User: What surface does this nanobody cover on its target, an HTH rpiR-type domain-containing protein from Rhizobium?

Target, possibly a single domain: MIDISARRTAPHNYHHLNQLIASGQLDFPDQLRQVARFALANPEIVAFESSKTLATLCGVSPTSVSRFVRHVGFKDFREMKVLFQSRLREMAGPEAFSLAL

Starting nanobody: QVQLQESGGGLVQAGSSLRLACAATGSIYRINAMGWYRQAPGKQRGMVAIITYNRRTAYADSVKGRFTISRDNAKNTVYLQMNSLKPEDTATYYCHATVRYDEYDFLDFRFYWGQGTQVTVSS

This is the structural model for those sequences.
Amino acid sequence: MIDISARRTAPHNYHHLNQLIASGQLDFPDQLRQVARFALANPEIVAFESSKTLATLCGVSPTSVSRFVRHVGFKDFREMKVLFQSRLREMAGPEAFSLAL
Amino acid sequence: QVQLQESGGGLVQAGSSLRLACAATGSIYRINAMGWYRQAPGKQRGMVAIITYNRRTAYADSVKGRFTISRDNAKNTVYLQMNSLKPEDTATYYCHATVRYDEYDFLDFRFYWGQGTQVTVSS
């Protein structure tokens, strides 16, 4: 069956993602839970680094990062990265964030 | 306010070693990730090495096996041991740190950059 129910809708923002995880509405197999826990605790890694670097720091395969991205509802890692970058802009202010890019 | 102070750069011959240090000072609950980035003239700033609070590490492919990152959580200091230096390692090296101010709010953090320290490797 083609999954016309589609991937779940991506979270609107970082707070929405955190709420979905905390409430249990978004749950994960063990390896994907490792990625979730790490990403929420280290949002700057998601925002600035490659999916390969994220996988290494989480202790998982790059495939596990891709599966996590799709499981949450993002089209790809870049879409997830943009969500995390928006959160960091709120916190860091424009000047500090510009230097980080 | 937090400040990052880099030290240890300089001019060295290829094959030599250098050790960079970056100390974070100010009002800090915890530093999440720390790392080193570098930028050569005409290039974009790129990751060199990252170390998390729990000491997981990641390295750029170009420095694996030659550079080692470590941290002292009690001193809020990150180190980069750079061995077998090559001319292509010539760059300004920037320290980066993500700082948490609140024990219970994982969403309340700030990130900082150092002013940079020059590393020049001559052939």

Expert: It covers a mostly helical surface, where target F38, I45, L57, L88 and M91 offer hydrophobic contacts alongside acidic E44 and E49. All structures and binding changes here come from computational prediction, not measurement. Numbering runs sequentially along each chain, without an antibody scheme. Each step modifies the template, the best nanobody so far.

User: What does T52→W/R56→W do in CDR2?

Expert: Binder T52 rests against target F38 and L57, and R56 against target L57, C58 and G59. The pair is predicted to impair binding severely. No reliable binding arrangement emerges, possibly because two indole rings need too much room.

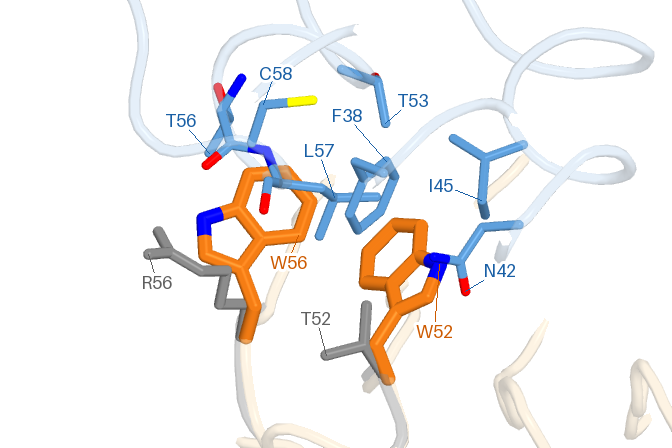
T52→W/R56→W overlaid on the template's pose near target F38 and L57, with old side chains gray, new ones orange and target residues blue. These views use one predicted model apiece and draw its polar contacts as dashes; the text follows the consensus of the predictions, so the two can differ.

User: And N32→D/L107→N?

Expert: N32 in CDR1 grazes target A41 and N42, while L107 in CDR3 leans on target Y14. The ranking is essentially unchanged, and the template stays. D32 keeps the same light contacts and N107 brushes target Y14, N18 and R87, suggesting that the leucine's packing is dispensable here.

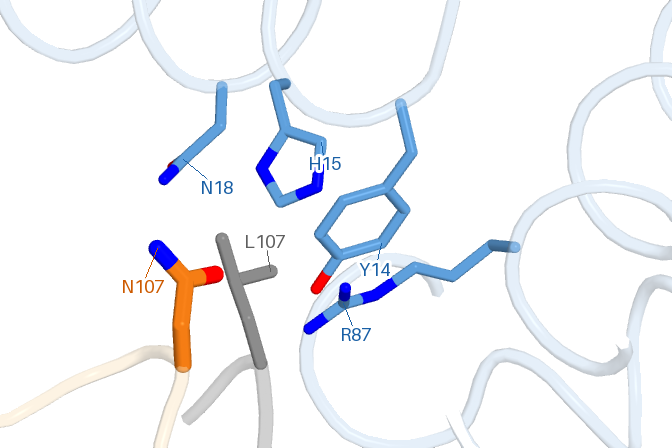
L107→N beside target Y14, N18 and R87.

User: How about T52→S/R110→E?

Expert: T52 meets target F38 and L57, whereas R110 in CDR3 has no consistent partner. This variant ranks higher and becomes the template. S52 only skims target F38, E110 skims target M91, and the backbone of binder A33 gains a hydrogen bond to target N42. A smaller residue may let CDR1 settle closer, but neither substitution can be credited alone.

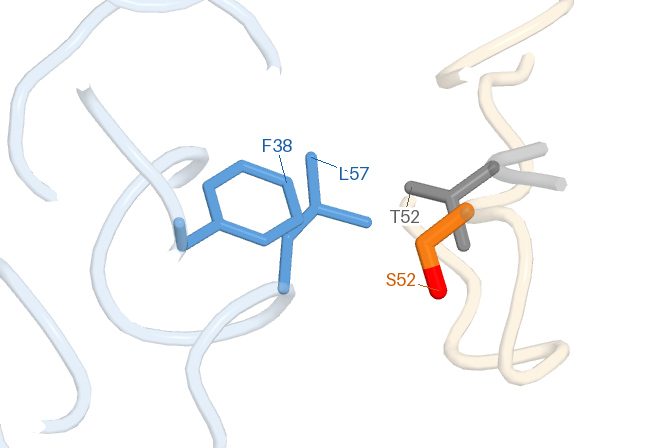
T52→S beside target F38 and L57.

User: What happens with F111→H?

Expert: This CDR3 phenylalanine sits among target P43, E44, L88 and M91. Histidine is strongly disfavored by the calculation. The complex becomes uncertain, perhaps because a smaller, polar ring suits this largely hydrophobic patch poorly.

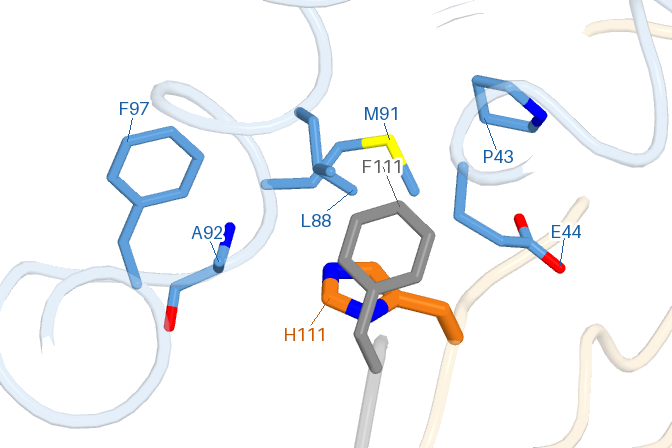
F111→H among target P43, E44, L88 and M91.

User: And T98→Y, also in CDR3?

Expert: T98 lies against target E44 and hydrogen-bonds to it. Tyrosine ranks far lower. The nanobody has no dependable placement; the ring probably adds too much bulk and carries the hydroxyl too far out.

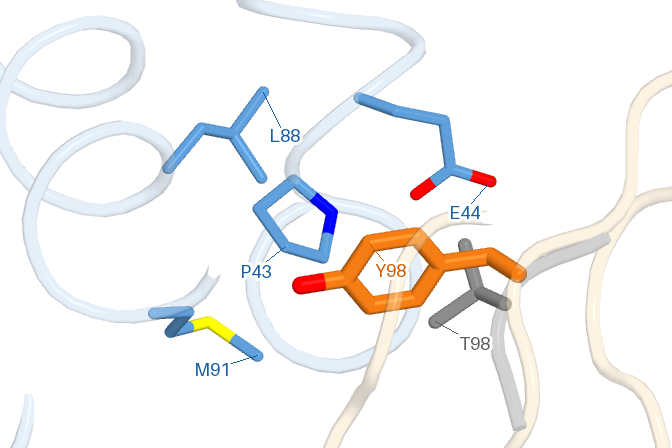
T98→Y near target P43 and E44.

User: What about R56→N?

Expert: R56 stretches along target L57, C58 and G59. Asparagine is predicted to improve binding greatly and is carried forward. It retains contact with L57 and hydrogen-bonds to that residue's backbone, while binder A58 gains contact with target T56. The short amide plausibly meets the exposed backbone more precisely than a long, flexible arginine.

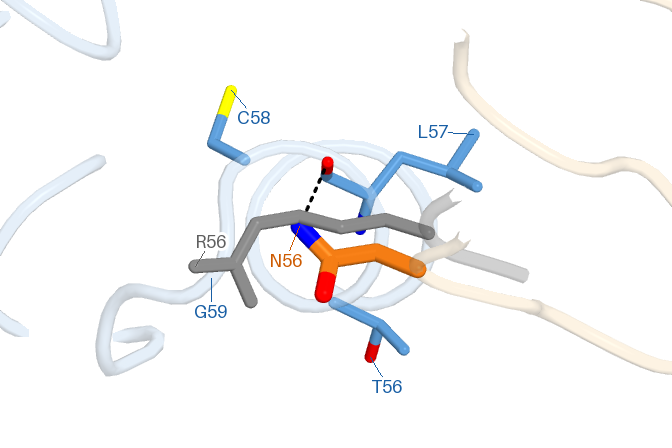
R56→N beside target T56, L57, C58 and G59.

User: How does I50→P/F106→V fare?

Expert: I50 in CDR2 nestles against target I45, E49 and L57, and F106 in CDR3 against target L40. The variant underperforms badly in silico. P50 reaches only L57, and V106 has no lasting contact. Lost hydrophobic packing is a likely cause, and proline may also distort the strand.

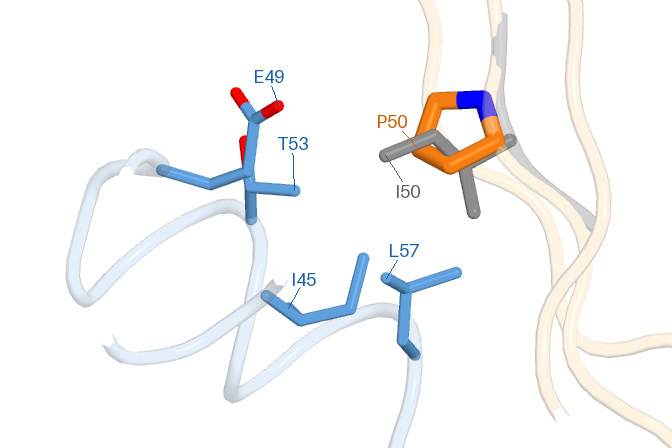
I50→P near target I45, E49 and L57.

User: And N32→F/S52→I?

Expert: In this template, N32 hydrogen-bonds to the backbone of target A41, and S52 lightly meets target F38 and L57. The pair ranks much lower. With no trustworthy complex to inspect, crowding and loss of that bond are only possible explanations.

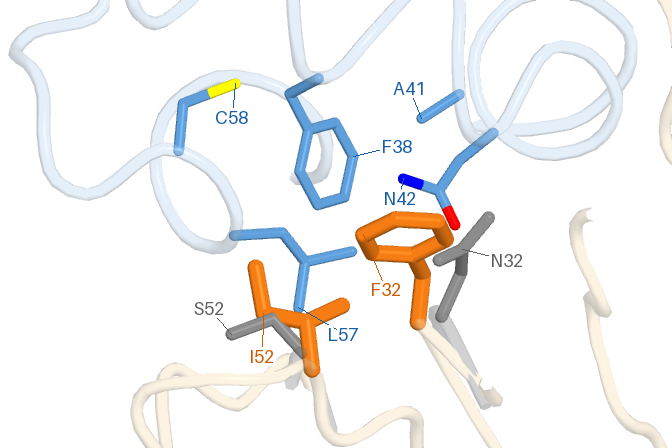
N32→F/S52→I overlaid on the template's pose near target F38, A41 and L57.

User: What comes of F109→R/F111→M?

Expert: In CDR3, F109 covers target A41, P43 and M91, while F111 contacts target E44, L88 and M91. The calculation heavily disfavors this step. It finds no convincing arrangement, which suggests that flexible chains cannot replace both flat rings.

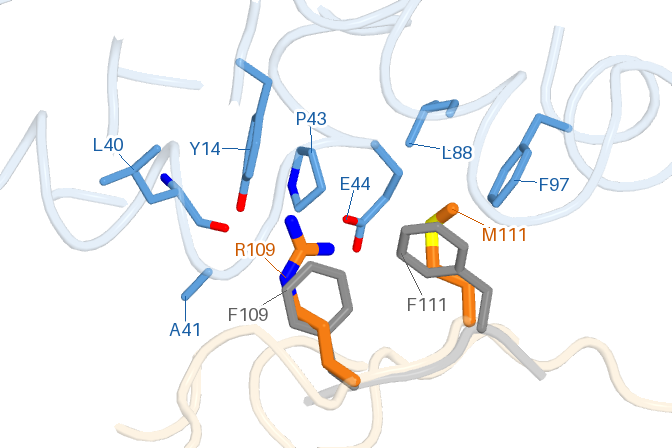
F109→R/F111→M overlaid on the template's pose near target A41, P43, E44 and L88.

User: What does A58→Y do?

Expert: A58 in CDR2 sits against target T56 and L57. Tyrosine is predicted to impair binding sharply. The nanobody's position is unresolved, probably because a space suited to a methyl group cannot take a ring.

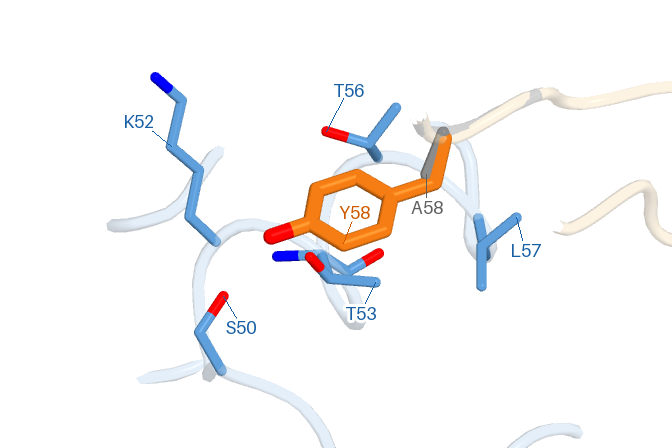
A58→Y overlaid on the template's pose near target T56 and L57.

User: And I50→S/F106→M?

Expert: I50 bridges target I45, E49 and L57, and F106 touches target L40. This combination ranks far lower. No settled complex results. Serine would leave the hydrophobic patch poorly covered, although the methionine may share responsibility.

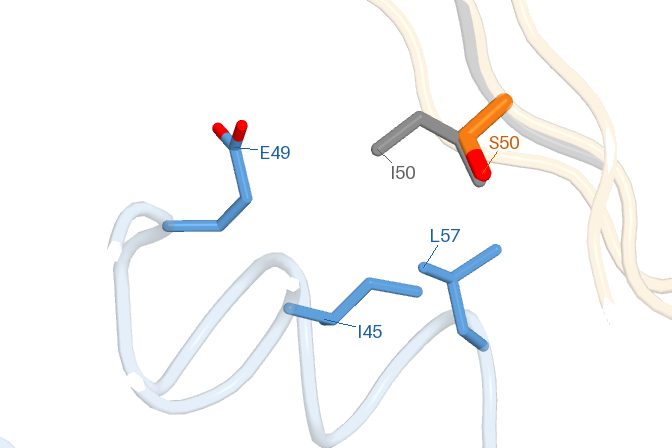
I50→S overlaid on the template's pose near target I45, E49 and L57.

User: How about A58→F?

Expert: This again replaces the methyl group facing target T56 and L57. Phenylalanine underperforms in silico by a wide margin. Placement is as uncertain as with tyrosine, pointing to ring size rather than the hydroxyl as the problem.

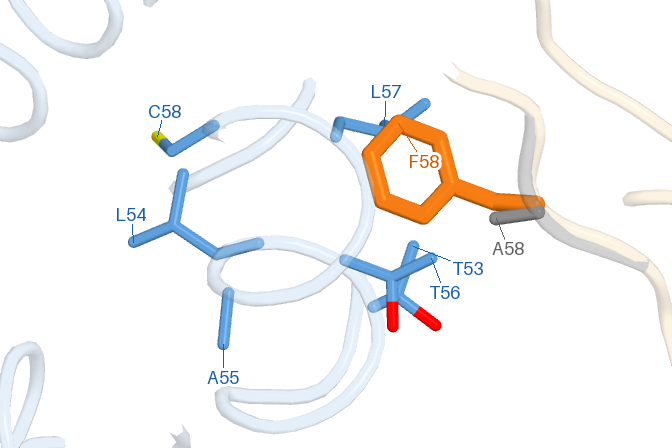
A58→F overlaid on the template's pose near target T53, T56 and L57.

User: What about F106→W/F111→Y?

Expert: F106 adjoins target L40, and F111 target E44, L88 and M91. The pair is strongly disfavored by the calculation. W106 reaches target R37 as well as L40, while Y111 keeps L88 and M91 but trades E44 for target A92. These contacts do not explain so large a drop.

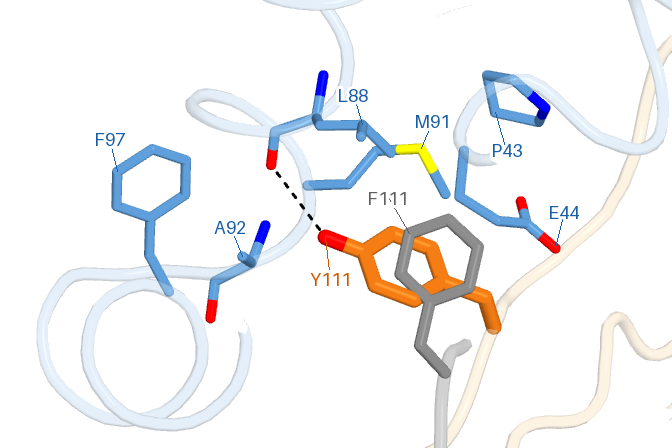
F111→Y among target E44, L88, M91 and A92.

User: And T98→N/F109→Y?

Expert: T98 hydrogen-bonds to target E44, and F109 lies over target A41, P43 and M91. This variant outperforms the template in silico and replaces it. N98 keeps the E44 bond and adds one to the A41 backbone. Y109 preserves the ring's packing while hydrogen-bonding to target Y14, R87 and the backbone of L40. Binder A33 gains contact with target I45, and binder L107 shifts from target Y14 to L40. Adding polar bonds without sacrificing packing probably helps, though the two contributions cannot be separated.

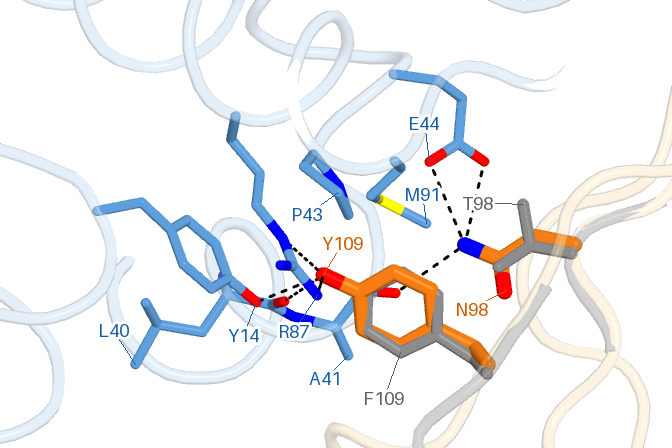
T98→N/F109→Y among target Y14, L40, A41, E44 and R87.

User: What does F106→R/Y109→R do?

Expert: F106 now contacts target L40 and A41, and Y109 combines ring packing with its bonds to target Y14, L40 and R87. The arginines rank much lower. R106 merely brushes target N18. R109 touches target M91 and bonds to the A41 backbone, but lacks the tyrosine's bonds. Binder L107 returns to target Y14 and gains a backbone bond to R87, while binder F111 loses target P43. Lost aromatic packing, and perhaps positive charge near R87, may outweigh the new bonds.

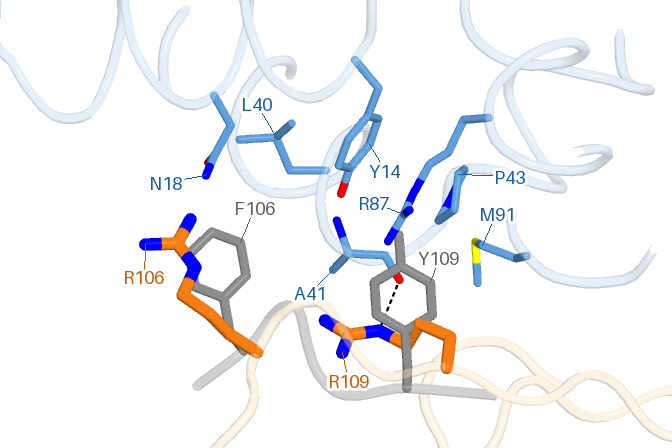
F106→R/Y109→R near target N18, L40, A41, R87 and M91.

User: And F111→R?

Expert: F111 is surrounded by target P43, E44, L88 and M91. Arginine is predicted to impair binding, so the template stays. It keeps E44 and L88 but loses P43 and M91, and binder A33 loses target I45. An opposite charge near E44 apparently does not make up for the ring.

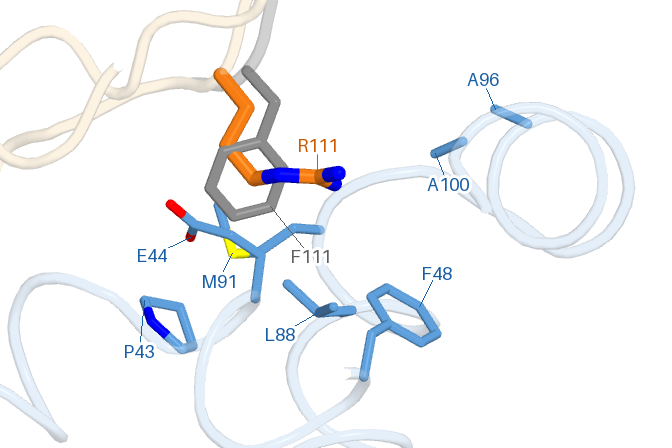
F111→R among target P43, E44, L88 and M91.

User: Which design ranks highest overall?

Expert: The one carrying T52→S/R56→N/T98→N/F109→Y/R110→E, which ranks far higher than the start and has a confidently predicted interface.

Its sequence: QVQLQESGGGLVQAGSSLRLACAATGSIYRINAMGWYRQAPGKQRGMVAIISYNRNTAYADSVKGRFTISRDNAKNTVYLQMNSLKPEDTATYYCHANVRYDEYDFLDYEFYWGQGTQVTVSS

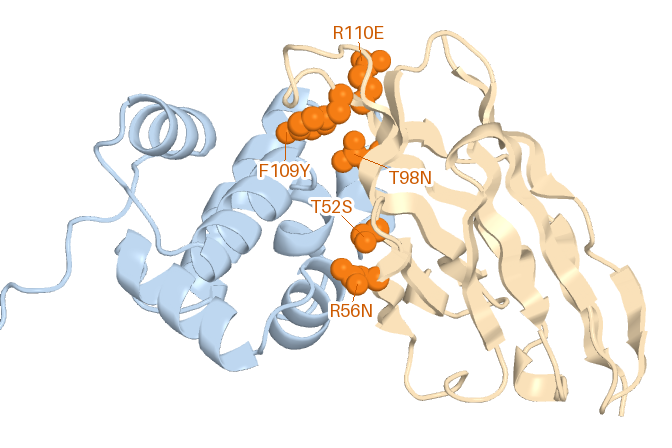
The final complex, with the target pale blue, the binder pale orange and side chains that differ from the start as orange spheres.

User: What does this target want from a binder?

Expert: The predictions favor hydrophobic packing bordered by well-placed hydrogen bonds. Binder I50 covers target I45 and L57, F111 fits against target P43, L88 and M91, and F106 covers target L40. Binder Y109 supplies both a ring and polar bonds, while asparagines at binder positions 32, 56 and 98 reach the target's backbone, with N98 also engaging target E44.

They also favor small residues at binder 52 and 58. Avoid rings at 58, tyrosine at 98, histidine or arginine at 111, and stripping hydrophobic surface from 50, 106 or 109. The evidence is clearest at 56, 58, 98 and 111, where single substitutions isolate an effect; the other preferences are inferred from paired changes.